Engineer: The target is an HTH arsR-type domain-containing protein from Formimonas warabiya, possibly just one domain of it: MFASLGNQTRLHVVEFLSRGPASVREIAEGVGIKQSITSQHLAVLQHAGITVCRREGQQHYYSLRGPRIVQILQLAEEFYELNRENLNHLWEGESE

The starting design is a 66-residue minibinder: SPSERDQFAFLNALFVLLDGDASRSELREAARTSRSIIRSAERRGDKRMAEAARELYEGHRERLAQ

Backbone model:
Amino acid sequence: MFASLGNQTRLHVVEFLSRGPASVREIAEGVGIKQSITSQHLAVLQHAGITVCRREGQQHYYSLRGPRIVQILQLAEEFYELNRENLNHLWEGESE
Amino acid sequence: SPSERDQFAFLNALFVLLDGDASRSELREAARTSRSIIRSAERRGDKRMAEAARELYEGHRERLAQ
């Protein structure tokens, strides 16, 4: 089992979008990452069928495709928080 | 504990669902994992986990059907 930084970041992007549609800039600011990294995760999510993109004027807005992922997210966030210390510990392989 | 093992497995299976580059083999494994979590959670009476794992399983199955 792997809790990579990329997996954690992508989960946060999905969680942010559960609150409503958002532009790349809004997601990047809300999650605390660069826009280029945000765009990469959104491409992966769109390929997975998790998000959809809609153009409105000069901006592209992303939203969650359907309700299934929202139903999963609440419990996933609980599990992640309960296990965050252990996940980090396993990845480093050593502790002082 | 079985509950803690299921929590880690749940997160791993979810990460596969969120990964558009996951292979069909990875999706099949994640679906099997989700089914195992459902059974384990039901044995413990953990309805919340069982319901969430069912949704996760269905997500994997939908990806595989495409």

How does it sit?

Analyst: All structures and outcomes here are computed, with no experimental check. In binder helix 1, F10, L11, F15 and L18 cover a largely hydrophobic surface that includes target L11, V14, I72, A76 and F79. The following loop hydrogen-bonds to target V44 and H47. Helix 3 lies against target I72 and L75 and forms salt bridges with target R68 and E78.

Engineer: Do the binder replacements Q7E and D19S weaken binding?

Analyst: Yes, the prediction is far worse. In helix 1, Q7 rests against target F79 and hydrogen-bonds to N83, while loop residue D19 only grazes the target. The mutant cannot be placed reliably, and neither replacement can be singled out.

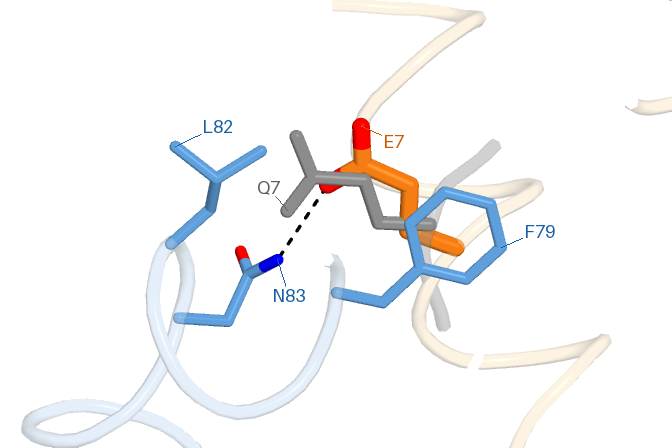
Q7E near target F79, L82 and N83, with the old side chain gray, the new one orange and target residues blue. These views use one predicted model apiece and draw its polar contacts as dashes; the discussion ignores those that don't recur across predictions.

Engineer: Would you expect F15V to destabilise the complex?

Analyst: Yes, it is likely much less stable. The helix 1 phenylalanine spans target A3, N7 and L11, whereas valine meets only L5. Binder G20 also loses its backbone hydrogen bond to target V44. Valine is probably too small to fill the site.

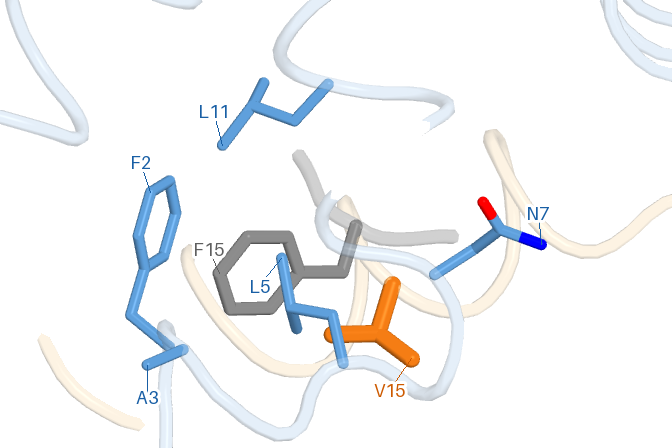
F15V with target A3, L5, N7 and L11.

Engineer: Is D21K with E55D a gain, a loss or neutral?

Analyst: A large predicted loss. In the loop, lysine gives up aspartate's hydrogen bond to target H47. In helix 3, D55 keeps the salt bridge to target R68 and the contact with I72. Binder L18 leaves target L11, V14 and L45. The loop change looks more suspect, but the pair is not separated.

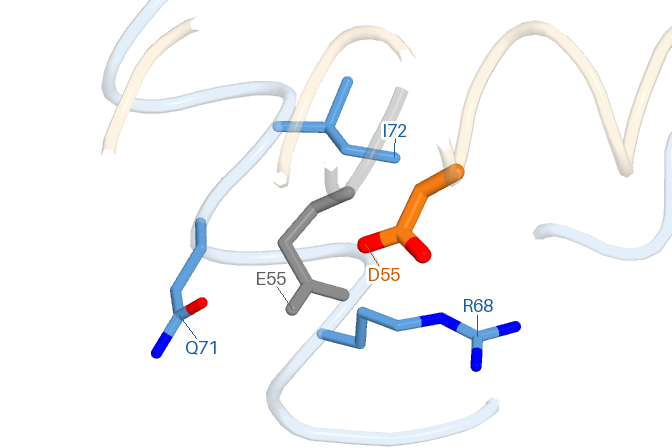
E55D with target R68, Q71 and I72.

Engineer: How should F8E with L11M compare with the starting design?

Analyst: Predicted binding improves, and this mutant becomes the current lead. Both sit in helix 1. F8 lies against target N83 and L87, while glutamate just brushes M1. Methionine keeps leucine's contacts with target A76 and F79 but not Y80, and binder M49 now reaches target L75. Flexible methionine may let the helices settle better, though either replacement could be responsible.

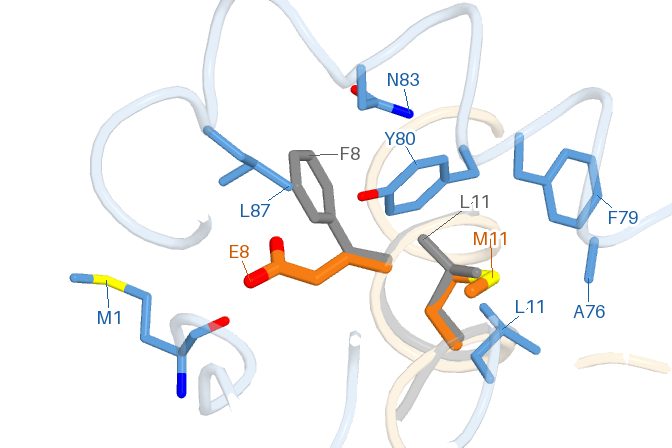
L11M and F8E with target M1, A76, F79, Y80, N83 and L87.

Engineer: With those carried forward, does E62Y weaken binding?

Analyst: Yes, sharply, in the prediction. This helix 3 glutamate pairs with target R68, whereas uncharged tyrosine lies against target A48 and G49. Binder F15 gains a backbone hydrogen bond to target N7, but L18 loses target V14, L45 and I50. The salt bridge may help keep the binder aligned.

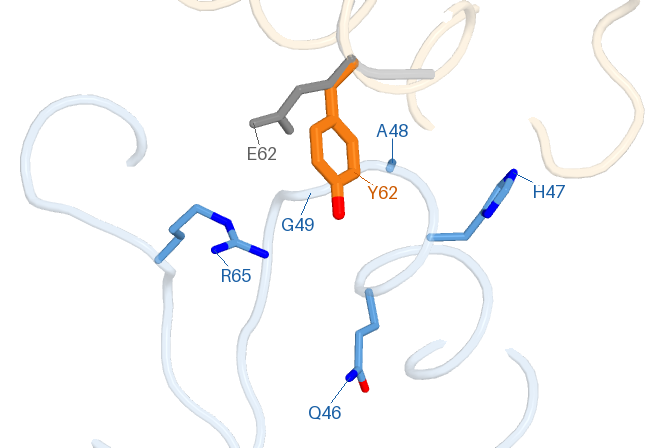
E62Y near target H47, A48 and G49, with the old binder laid onto the new pose.

Engineer: Should R63K destabilise the complex?

Analyst: Yes, a large loss of stability is expected. The helix 3 arginine rests against target A48. Lysine hydrogen-bonds to that residue's backbone instead, and binder G20 loses its bond to target V44. Both are positive, so arginine's length and flat tip may be what matters.

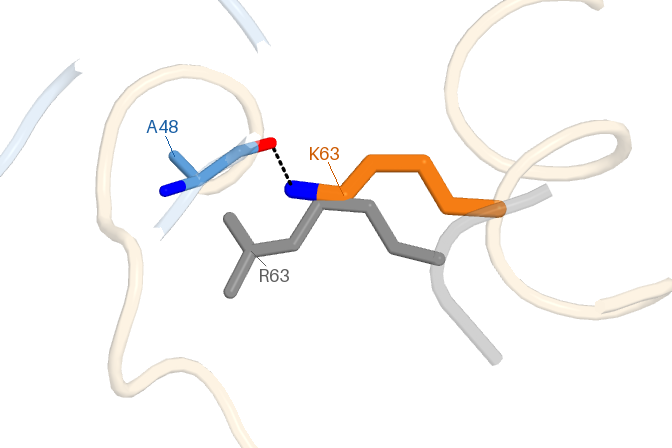
R63K with target A48.

Engineer: How would you label L18F: gain, loss or neutral?

Analyst: A predicted loss. At the end of helix 1, leucine nestles among target L11, V14, L45 and I50, and its backbone hydrogen-bonds to R10. Phenylalanine keeps those hydrophobic neighbours and adds I69, but loses the bond. The larger ring may push the backbone out of position.

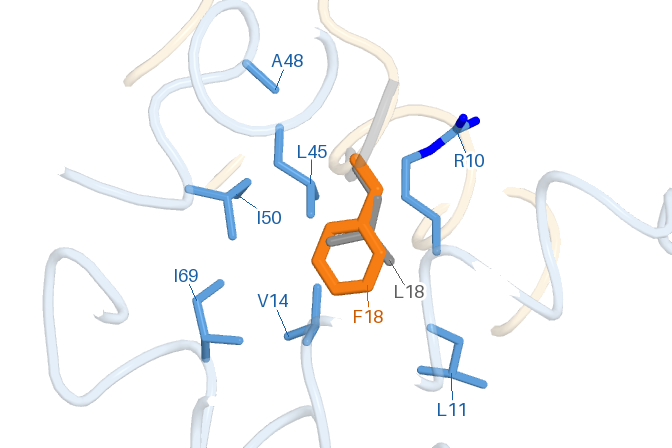
L18F with target R10, L11, V14, L45, I50 and I69.

Engineer: What is expected of F15Q with D19Y, relative to the current lead?

Analyst: Binding is likely much impaired. Glutamine keeps only target N7 of phenylalanine's partners, and tyrosine touches and hydrogen-bonds to that same asparagine. Binder M11 loses target F79, M49 loses target L75, and G20 loses its bond to target V44. This fits a need for hydrophobic bulk at 15, although tyrosine may share the blame.

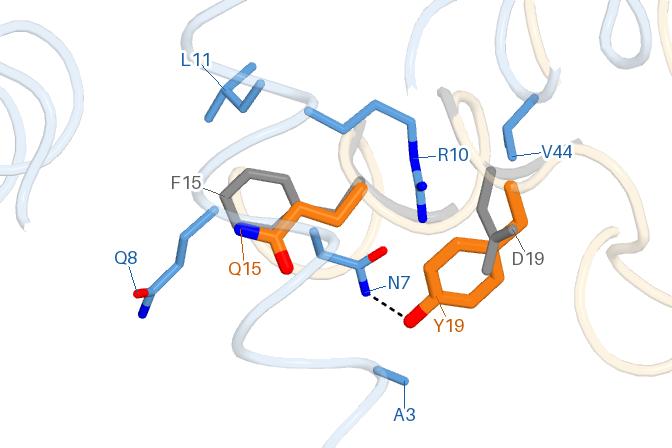
F15Q and D19Y with target A3, N7, R10, L11 and V44.

Engineer: Do M11R and E62K weaken binding?

Analyst: Yes, the predicted drop is large. M11 lies against target A76 and F79, and E62 pairs with target R68. No dependable binding mode emerges for the mutant. Either a charge on that hydrophobic patch or a lysine facing arginine could be unfavourable.

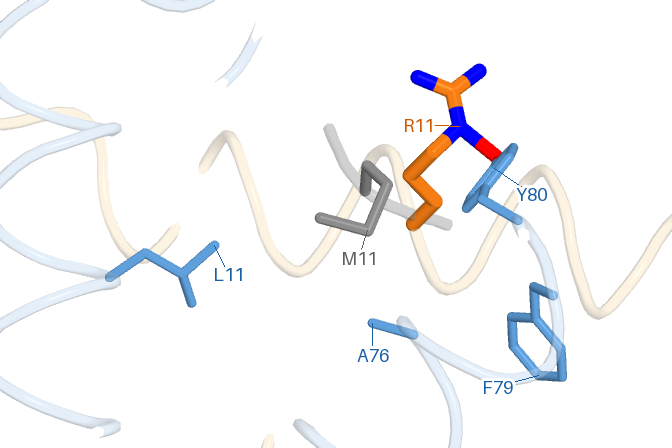
M11R with target L11, A76, F79 and Y80.

Engineer: Would F10I with G20W destabilise the complex?

Analyst: Yes, probably severely. F10 in helix 1 covers target I72 and F79, while the G20 backbone hydrogen-bonds to target V44 and H47. The mutant's placement is too uncertain to read contacts from. Tryptophan may crowd this close approach, but the lost phenylalanine could also matter.

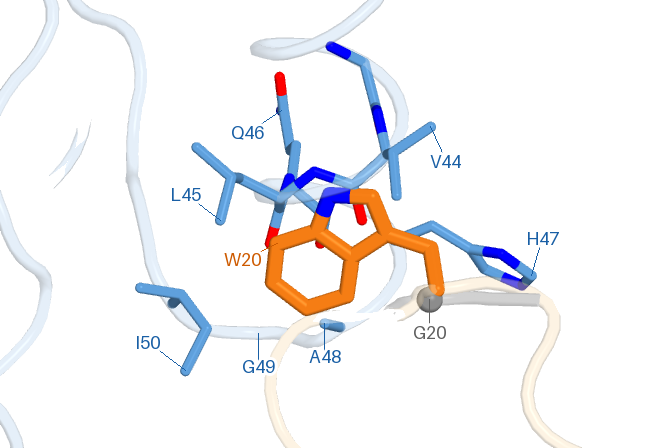
G20W near target V44, H47 and A48, with the mutant laid onto the earlier design's pose.

Engineer: Gain, loss or neutral for D19A?

Analyst: A loss, as modelled. Aspartate only skims target R10, V44 and A48, and alanine still skims R10 and V44. Yet binder L18 loses target V14, and G20 loses its bond to V44. Aspartate may help shape the loop, which its own contacts would not reveal.

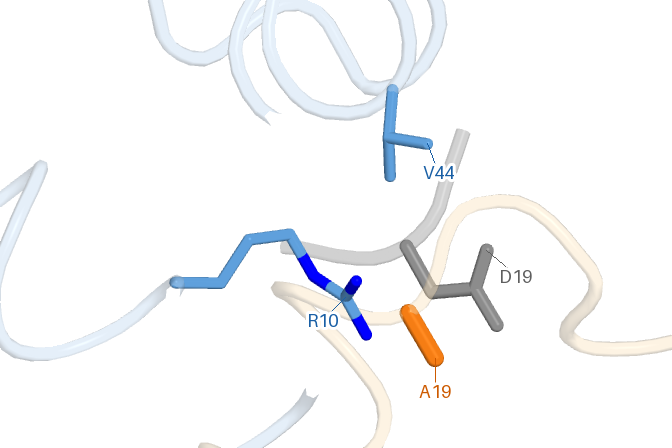
D19A with target R10 and V44.

Engineer: Where should Q7I with G20N stand against the current lead?

Analyst: Far behind in predicted binding. In the lead, Q7 touches target F79 and G20 makes its backbone bonds, but the mutant has no trustworthy placement. Glycine allows backbone shapes that other residues resist, so it may be needed here, though this pair cannot establish that.

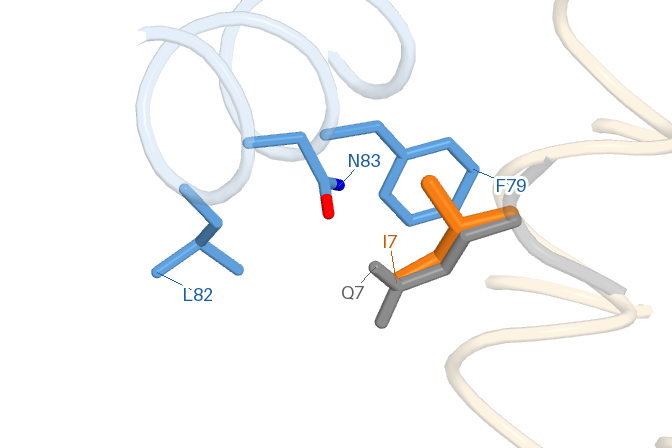
Q7I near target F79, L82 and N83, with the mutant laid onto the earlier design's pose.

Engineer: Does E51R weaken binding?

Analyst: No, it is predicted to strengthen it, giving a new current lead. The helix 3 glutamate has no persistent target partner, whereas arginine lies against target L75. Binder R48 trades its salt bridge with target E78 for contact with L75 and a hydrogen bond to its backbone. Binder M11 loses target A76, and L14 loses target I72. The long arginine stems covering the leucine plausibly outweigh those losses.

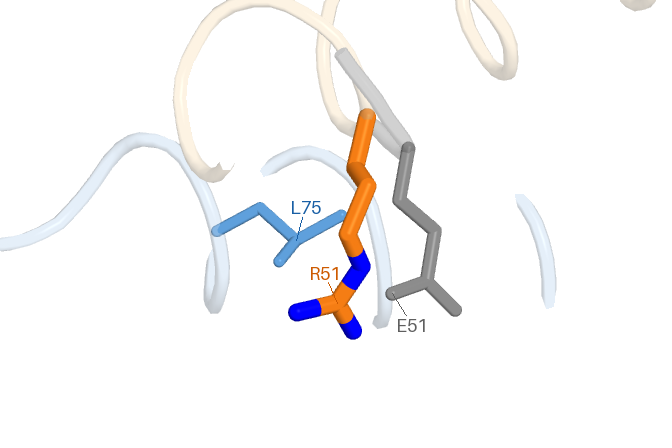
E51R with target L75.

Engineer: On that lead, would you expect Q7V to destabilise the complex?

Analyst: No, stability likely stays about the same, and the lead keeps Q7. Valine touches target F79 just as glutamine does, so a polar tip seems unnecessary. That hints, without proving it, that G20N is the greater problem in its pairing with Q7I.

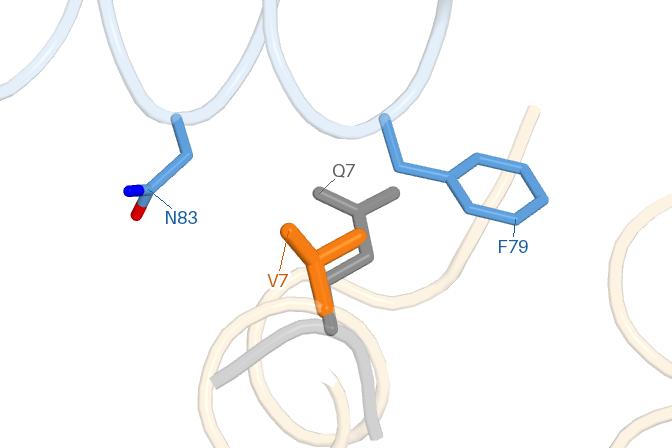
Q7V with target F79 and N83.

Engineer: Is F10P a gain, a loss or neutral?

Analyst: A large computed loss. Phenylalanine spans target I72, A76 and F79, while proline keeps only F79. Binder L14 picks up target L11 and I72, but R48 loses its hold on target Q74 and L75. Proline covers less surface and, lacking a backbone NH, probably distorts helix 1.

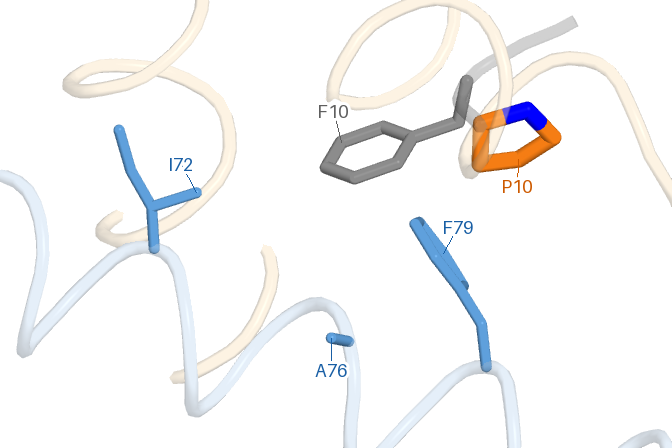
F10P with target I72, A76 and F79.

Engineer: How does E8D compare with the current lead?

Analyst: Predicted binding is comparable, so E8 stays. Glutamate has no lasting target contact, and the shorter aspartate touches target M1. Either acid seems acceptable at this edge of the interface.

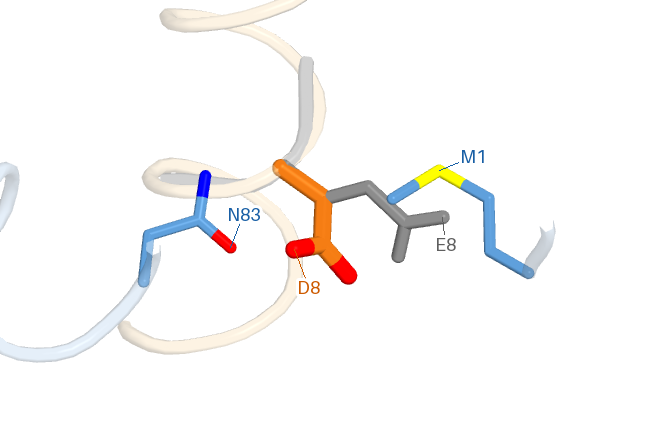
E8D with target M1 and N83.

Engineer: Which design is best overall?

Analyst: The one carrying F8E, L11M and E51R, predicted to bind far better than the start, with a confidently modelled interface: SPSERDQEAFMNALFVLLDGDASRSELREAARTSRSIIRSAERRGDKRMARAARELYEGHRERLAQ

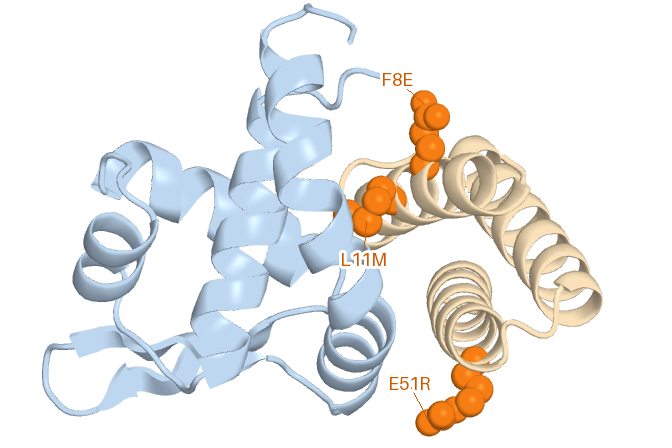
The final complex, with the target pale blue, the binder pale orange and side chains that differ from the start as orange spheres.

Engineer: What does this target want from a binder?

Analyst: The predictions favor a hydrophobic face on helix 1: phenylalanine at 10 over target I72, A76 and F79, phenylalanine at 15 against target N7 and L11, and leucine at 18 beside target V14, L45 and I50. Methionine suits 11, ending up against target Y80, though its benefit is seen only together with F8E. Positions 7 and 8 tolerate some variation.

In the loop, they favor keeping D19, G20 and D21, with hydrogen bonds from the last two to target V44 and H47. In helix 3, they favor arginines at 48 and 51 over target L75, glutamates at 55 and 62 facing target R68, and arginine at 63 against target A48.

They argue against proline at 10, a small residue at 15, a ring at 18, alanine at 19, tyrosine at 62 and lysine at 63. Positive charge at 11 or 21 and any side chain at 20 also look risky, although that evidence comes only from paired replacements.